Designing a minibinder against a Cyanophyceae response regulator

The target is a response regulator transcription factor from Cyanophyceae, possibly just one domain of it.

Target sequence: MNDIQTILVESEEKTRIALRVALRSQPGIEVASEATNGTTGLVLLESIDVDVAIVDAHLPDMSIREFIQQMHDLQIEATVKPSRLLILLDPNEPAIIVQTLAMHVEGYCLKNASVEQMAAAIRQIDAGNSYIDLGIAKHLLSV

Starting minibinder: MSIDELFQEVIELLEILIGKISPEQVKRLYAFFESYADDEEAEEVLSNLIRLLRSAAERFFREAREDEDQ

Computed backbone of the complex, before any changes:
Amino acid sequence: MNDIQTILVESEEKTRIALRVALRSQPGIEVASEATNGTTGLVLLESIDVDVAIVDAHLPDMSIREFIQQMHDLQIEATVKPSRLLILLDPNEPAIIVQTLAMHVEGYCLKNASVEQMAAAIRQIDAGNSYIDLGIAKHLLSV
Amino acid sequence: MSIDELFQEVIELLEILIGKISPEQVKRLYAFFESYADDEEAEEVLSNLIRLLRSAAERFFREAREDEDQ
């Protein structure tokens, strides 16, 4: 059986460790590598085969829009299967989703979602589906 | 599909997911999508949003059936 290969791009240490432990407890999901910033995350996406990239919308070195654009640029040039993207949104600032709506993103999840919800998002995205948390959908009414 | 038709689909999906939306909220949301500089970008944004919201609605109904079975 093939585990879903993921990377985790998250700058906050306690959050990164908690997410790694939680996701590795889920059957069929592997956290193959981690990055603390967008630049290193993009290097990982160039270097290893990743099914789903799990990326915090708040990156210390670039905007999430810049990350998404560079990821897509890498995939245009790639001869391997393109990685899919799950963006993690801060529950206090979910409006960042608006900045990415014109870009093709496979899914959005709140950073404080349960491990079961986050695993479900990863499995849906790996299967070729889209994913958005209900709480994020509610936030669209705040624009 | 026209921008107006896409927008109505977004509203319908949001009402499924989160309940009734006030006319004021609909007006603000419409103004937000109307602010995009060109219609092609607005159509892309609305289409992407519909795809995301449909996925959520399918999951919402699946979970509701699972709760009833318990």

Every structure and binding outcome here was predicted by computer, and none was measured.

1. The first candidate, N48V, was predicted to bind far worse than the starting design. Asn48, on the binder's third helix, had hydrogen-bonded to the backbone of the target's Leu101. With valine there, the binder could not be placed reliably on the target. Valine's side chain cannot form hydrogen bonds, so the loss of a polar anchor is a likely cause.

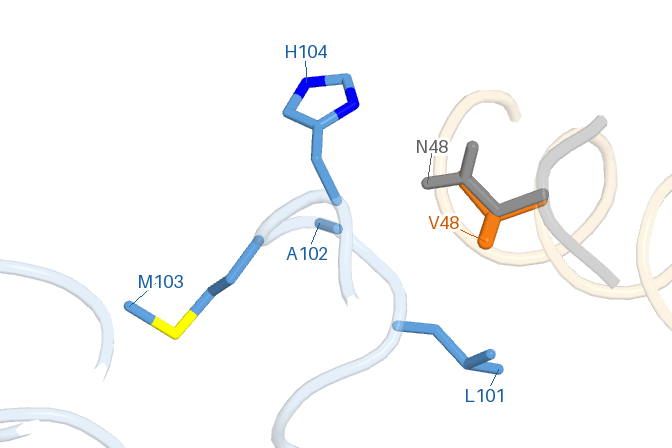
N48V beside target residues Leu101, Ala102, Met103 and His104, with the old side chain in gray, the new one in orange and the target's residues in blue. Throughout, dashed lines are the polar contacts of just the one model drawn; the description keeps to bonds found in a majority of the models.

2. R51Q was predicted to bind worse than the start. The binder's Arg51, a turn further along the same helix, had rested against the target's His104 and hydrogen-bonded to its Ser130. Glutamine only grazed those residues. It is polar too, but probably too short to do the same work.

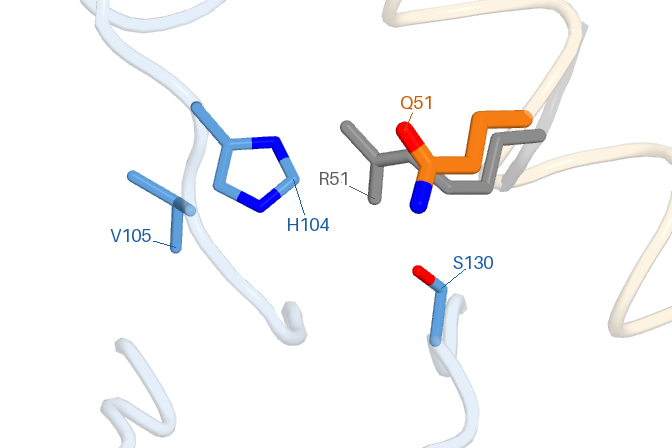
R51Q with the target's His104, Val105 and Ser130.

3. With R51Y+L52V, predicted binding fell steeply, and no dependable complex emerged. The pair removed the arginine that had reached the target's His104 and Ser130, along with the neighboring leucine that had nestled against the target's Tyr108 and Ile132. Either replacement could have been responsible.

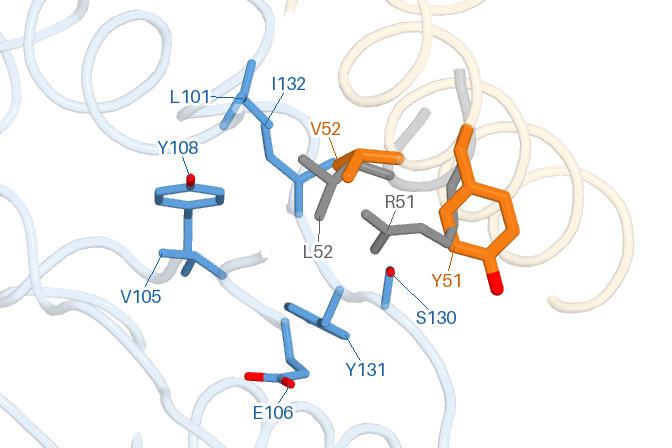
R51Y+L52V near the target's Tyr108, Ser130, Tyr131 and Ile132.

4. L17F, on the binder's first helix, was predicted to bind worse. Phenylalanine touched the target's Leu134, as leucine had. Elsewhere, the binder's Phe32 met the target's Ala95 and its Phe33 and Tyr36 met Val98, while its Arg59 lost a hydrogen bond to the backbone of the target's Ile132. The ring may have nudged the binder into a less favorable position.

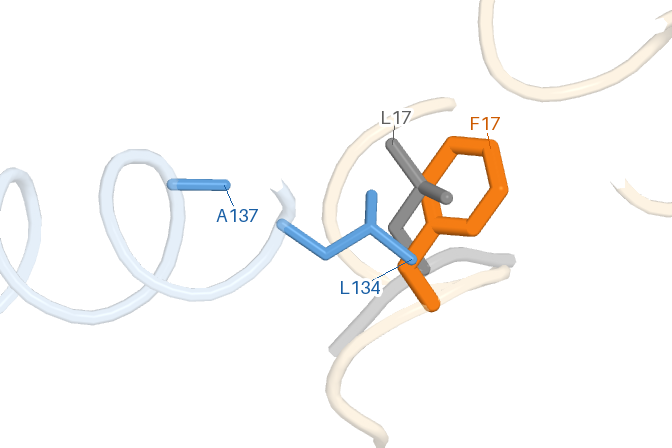
L17F next to the target's Leu134 and Ala137.

5. L52I was predicted to bind much worse. The binder's Leu52 had lain against the target's Tyr108 and Ile132, but the isoleucine version gave no trustworthy binding arrangement. The two side chains are equally large and similarly greasy, which points to shape. Isoleucine branches right beside the backbone, where it may crowd a tight site and suit the helix less well.

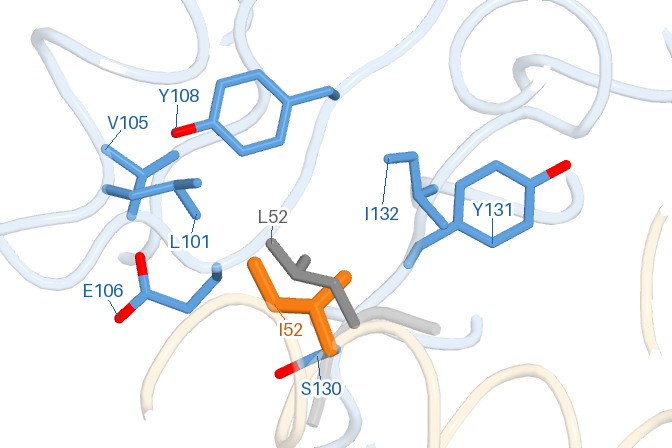
L52I among target residues including Leu101, Tyr108 and Ile132.

6. The prediction for L14Q+R51Q was far worse binding, with the binder's placement left uncertain. Leu14, on the binder's first helix, had only skimmed the target's Ala137, Leu140 and Leu141. Because R51Q alone had cost less, the glutamine at position 14 probably added to the damage, perhaps by putting a polar group beside a hydrophobic patch.

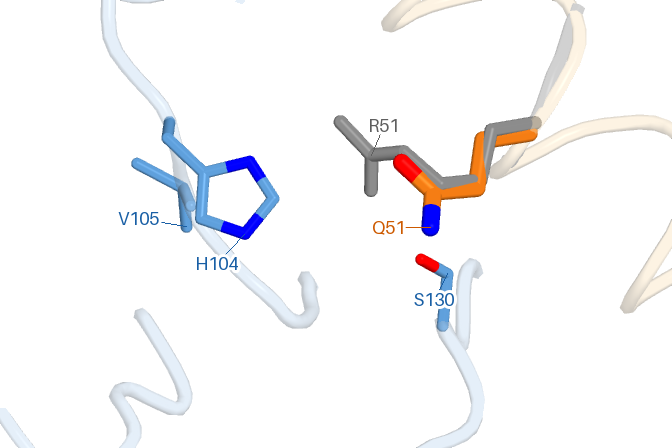
R51Q, one replacement of the pair, near the target's His104, Val105 and Ser130.

7. L52E was predicted to bind worse, though by less than L52I. Glutamate kept leucine's contacts with the target's Tyr108 and Ile132 and added a hydrogen bond to Ser130. Meanwhile the binder's Arg51 lost its own bond to that serine, and its Arg59 let go of the target's Ile132 backbone. Glutamate's lack of a branch beside the backbone may have let it fit, but a charge is costly to bury against hydrophobic residues.

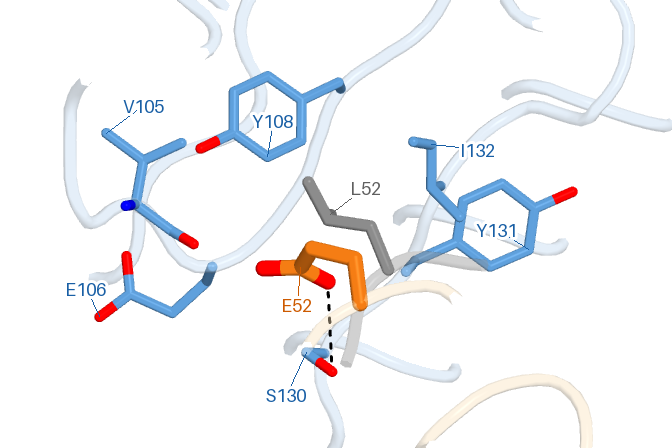
L52E with the target's Tyr108, Ser130 and Ile132.

8. The candidate carrying L17Y was also predicted to bind worse. Tyrosine preserved the contact with the target's Leu134, and the binder's Tyr36 and Glu44 gained contacts with the target's Val98 and Ala102. The contacts do not explain the decline, although both aromatic rings tried at position 17 had now fared worse than leucine.

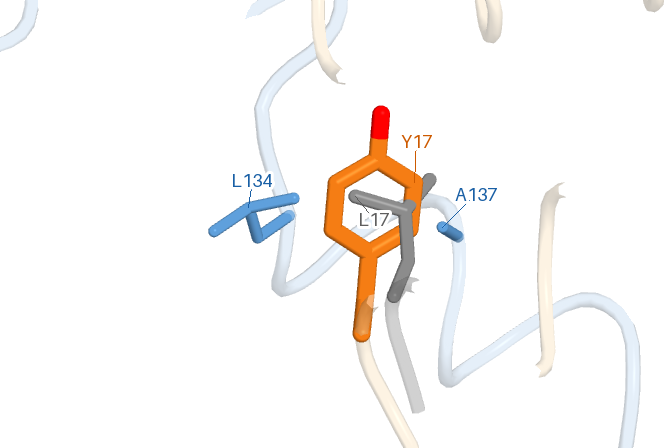
L17Y alongside the target's Leu134 and Ala137.

9. L14K was predicted to weaken binding. Where leucine had made only glancing contact, lysine lay along the target's Leu141 and hydrogen-bonded to its backbone. The surroundings rearranged, however: the binder's Leu17 traded the target's Leu134 for Leu141, its Ile21 left Leu141, and its Leu49 left Leu140. The new bond apparently did not make up for the disturbed hydrophobic packing, and the starting sequence remained the best design so far.

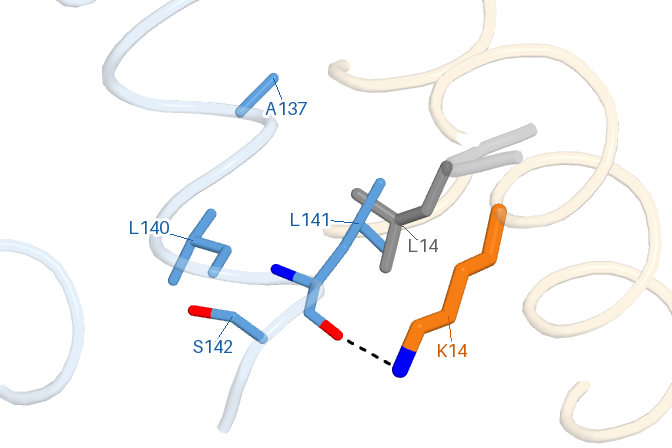
L14K near the target's Ala137, Leu140, Leu141 and Ser142.

10. I18M+Q25E was predicted to bind better and became the best design so far. On the binder's first helix, methionine kept isoleucine's contacts with the target's Lys138 and Leu141 and also reached Ala137. On the second helix, Glu25 just brushed the target's Leu141, as glutamine had. The binder's Arg28 gained a hydrogen bond to that leucine's backbone, and its Glu44 met the target's Ala102. A flexible methionine may follow this surface more closely, but neither replacement was tested alone.

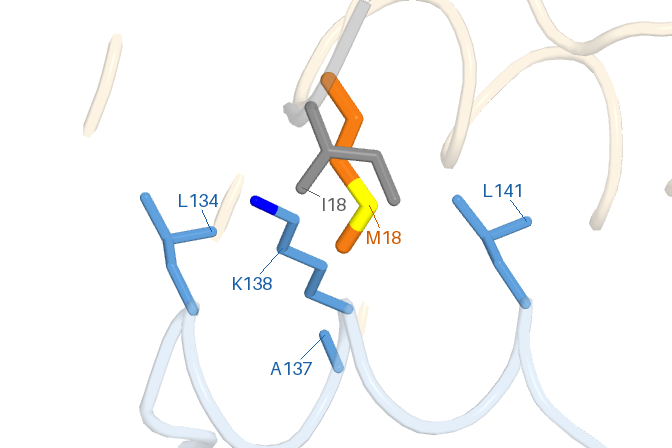
I18M, one of the two replacements, with the target's Leu134, Ala137, Lys138 and Leu141.

11. Adding E41R+N48A gave a design predicted to bind far worse, with no convincing docked structure. Glu41, on the binder's third helix, had made little contact with the target's Ala102, whereas Asn48 had been hydrogen-bonding to the backbone of the target's Leu101 and Met103. Alanine cannot supply those bonds, which echoes N48V, though the charge reversal at position 41 may also have hurt.

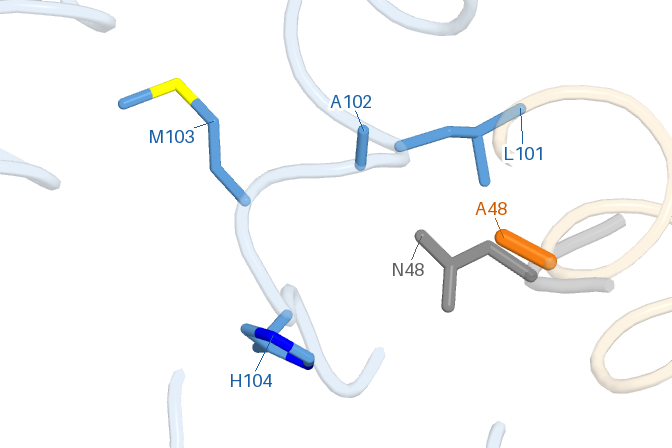
N48A, from this pair, beside the target's Leu101, Ala102, Met103 and His104.

12. N48W was likewise predicted to bind much worse. Tryptophan spread over the target's Leu101, His104 and Val105 and hydrogen-bonded to the Val105 backbone, but it gave up asparagine's bonds. The binder's Arg51 also lost its hold on the target's His104 and Val105, as if displaced by the ring. This stretch of target backbone seems to favor a compact polar partner.

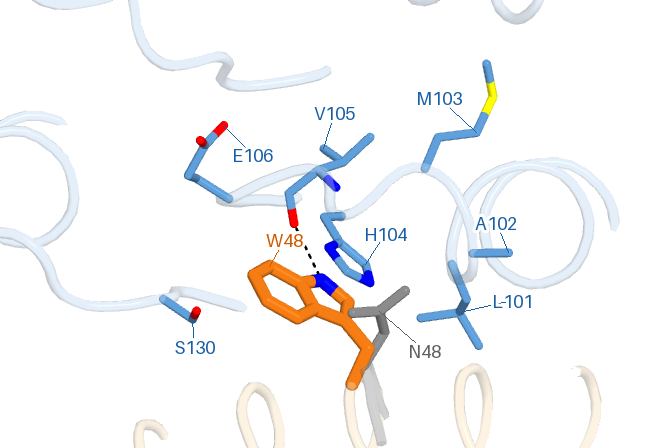
N48W with target residues including Leu101, His104 and Val105.

13. For L52F, predicted binding dropped sharply. Beyond leucine's partners, Tyr108 and Ile132, phenylalanine touched the target's Leu101, Glu106, Gly107, Ser130 and Tyr131. At the same time, the binder's Asn48 lost its bond to the target's Met103 backbone, and its Arg51 came away from His104. The ring was probably too big for the site, so its wider contact came at the expense of its neighbors.

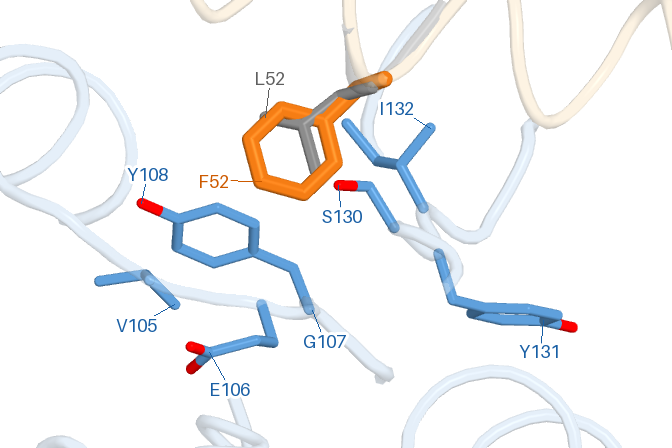
L52F surrounded by the target's Glu106, Gly107, Tyr108, Ser130, Tyr131 and Ile132.

14. L49A+S55D, both on the third helix, was predicted to bind far worse. The binder's Leu49 had touched the target's Leu140, while alanine managed only a faint contact with Leu101. Asp55 retained serine's hydrogen bond to the backbone of the target's Ser130 and added one to its side chain. The binder's Arg51 lost the target's Ser130 and His104, and its Asn48 lost the Met103 bond. Thinner hydrophobic packing and competition for Ser130 are both plausible causes.

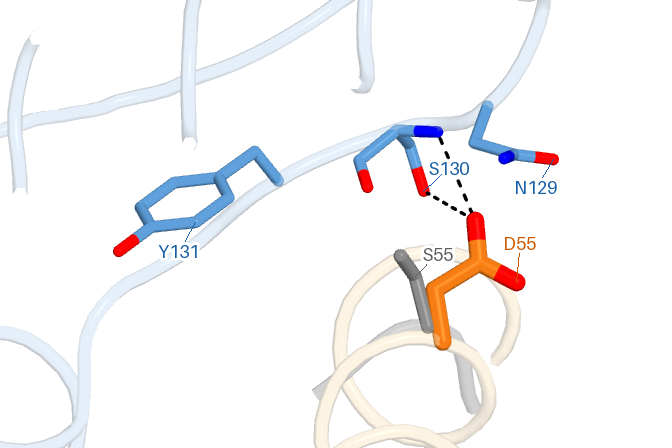
S55D, one half of the pair, near the target's Asn129, Ser130 and Tyr131.

15. Y36N was predicted to bind better, and it joined I18M+Q25E in the best design so far. Tyr36, on the binder's second helix, had hardly reached the target's Val98, whereas asparagine settled against Pro94. Distant contacts shifted too: the binder's Leu14 met the target's Ala137, and its Glu25 and Arg28 leaned on Leu141. The binder's Met18 left both of those residues, and its Leu49 eased off the target's Leu140. Removing a bulky, little-used ring may have let the whole binder sit more comfortably.

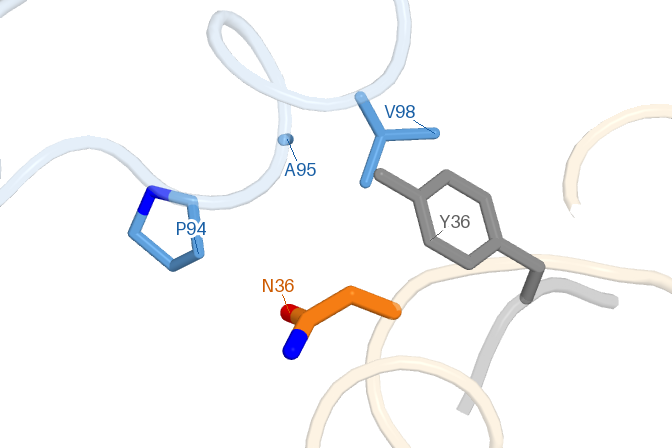
Y36N with the target's Pro94, Ala95 and Val98, shown with the old binder laid onto the new pose.

16. L14G+E25A was predicted to bind much worse. Glycine lost the contact that the binder's Leu14 had made with the target's Ala137, and position 25 moved from the target's Leu141 to Ser142. The binder's Arg28 switched its backbone hydrogen bond the same way and stopped leaning on either residue. Both replacements removed side-chain surface, and glycine also tends to loosen a helix, so the blame cannot be assigned to just one.

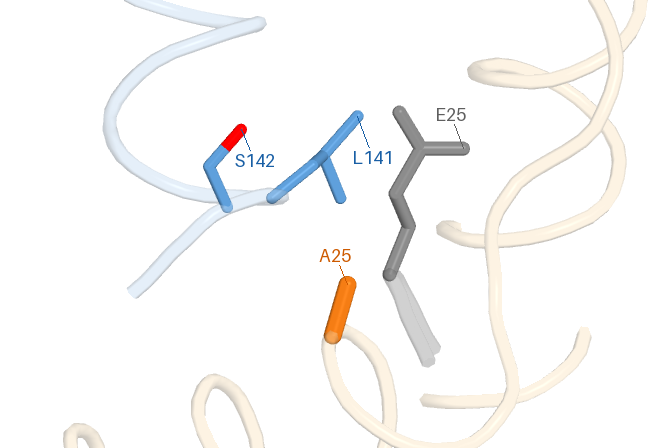
E25A, from this candidate, beside the target's Leu141 and Ser142.

17. With A56R, the binder was predicted to bind better, and this replacement was carried forward as well. Ala56, on the third helix, had made no consistent contact with the target. Arginine lay along the target's Tyr131 and Leu134 and hydrogen-bonded to Tyr131 and the backbone of Ile132. Its long hydrocarbon stem and polar tip seem well matched to a patch offering both greasy surface and exposed hydrogen-bond partners.

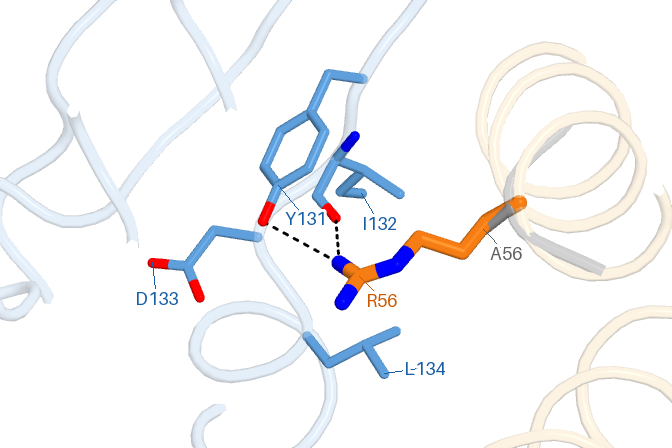
A56R with the target's Tyr131, Ile132, Asp133 and Leu134.

18. M1P left predicted binding about the same and was not kept. Neither methionine nor proline at the binder's N-terminus had any lasting contact with the target, so the interface presumably had little to gain or lose.

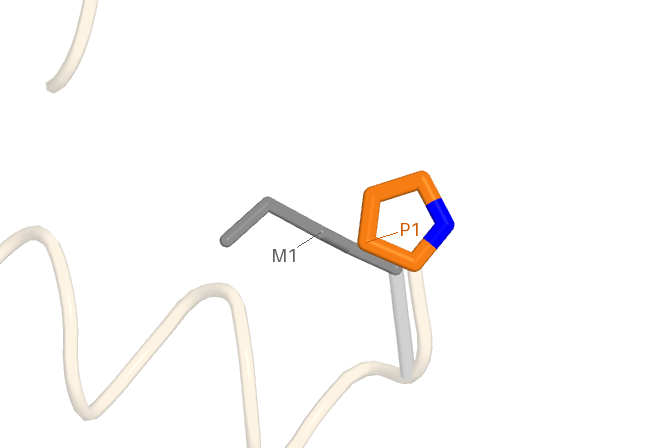
M1P, with no target residue close enough to be drawn.

19. L29I+L49F was predicted to bind far worse. On the binder's second helix, isoleucine kept leucine's contact with the target's Leu140 and added Leu141. Leu49 had only lightly touched the target's Leu101, Ile132 and Leu140, while phenylalanine pressed against Ile132, Ala137 and Leu140. The binder's Arg59 stopped resting against the target's Gln124. Crowding around Leu140 is one possible explanation, but the two effects could not be separated.

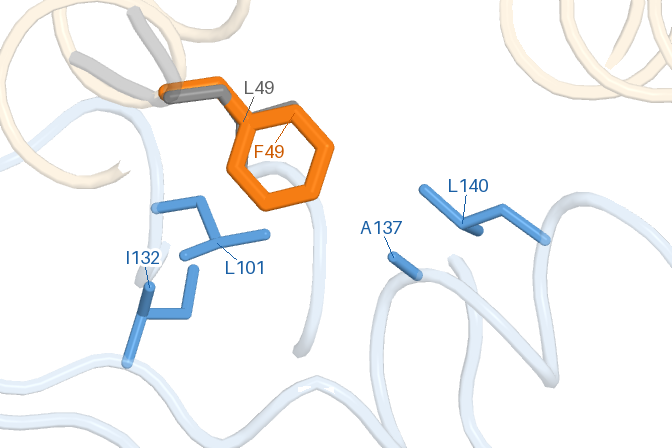
L49F, one of the two replacements, among the target's Leu101, Ile132, Ala137 and Leu140.

The best design overall was candidate 17, carrying I18M+Q25E+Y36N+A56R. It was predicted to bind far better than the start, and its interface was modelled with confidence.

Final minibinder: MSIDELFQEVIELLEILMGKISPEEVKRLYAFFESNADDEEAEEVLSNLIRLLRSRAERFFREAREDEDQ

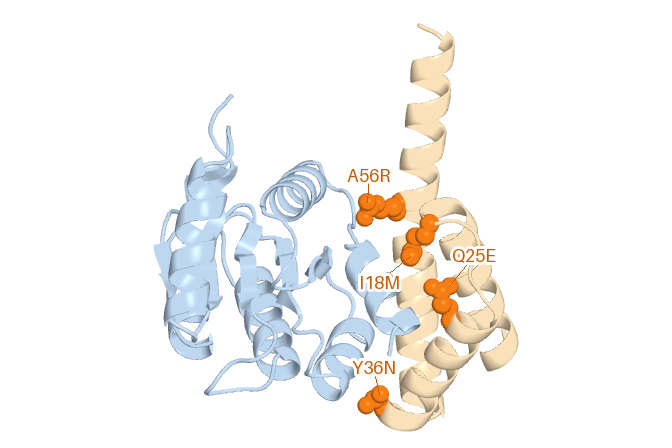
The whole final complex, with the target in pale blue, the binder in pale orange and the side chains that differ from the start as orange spheres.

The predictions favor a binder whose third helix combines a precisely shaped hydrophobic residue with polar anchors. At position 52, that means leucine against the target's Tyr108 and Ile132. At 48, it means a compact asparagine, bonding to the target's Tyr108 and the backbone of Leu101 and Met103. Long arginines suit position 51, which reaches the target's Ser130 and Val105 backbone, and position 56, which reaches Tyr131, Ile132 and Leu134. The binder's Arg59 extends this edge to the target's Gln124.

Around that core, the predictions favor aliphatic side chains on the first helix: Leu14, Leu17 and Met18 facing the target's Ala137, Leu134 and Lys138, respectively. The binder's Ile21, Glu25, Arg28 and Leu29 cover the target's Leu140 and Leu141, although Met18 and Glu25 were favored only as a pair. The binder's Phe32 and Val45 supply hydrophobic contact around the target's Val98, and the smaller asparagine is preferred to tyrosine at position 36, beside the target's Pro94.

The predictions argue against hydrophobic substitutes for the binder's Asn48, glutamine at 51, aromatic rings at 17, lysine at 14, and isoleucine, glutamate or phenylalanine at 52. Shrinking or enlarging Leu49 also looks risky, though both were tried only in pairs. Above all, they favor new contacts that leave the existing anchors in place, since several candidates that touched more of the target while dislodging a neighbor were predicted to bind worse.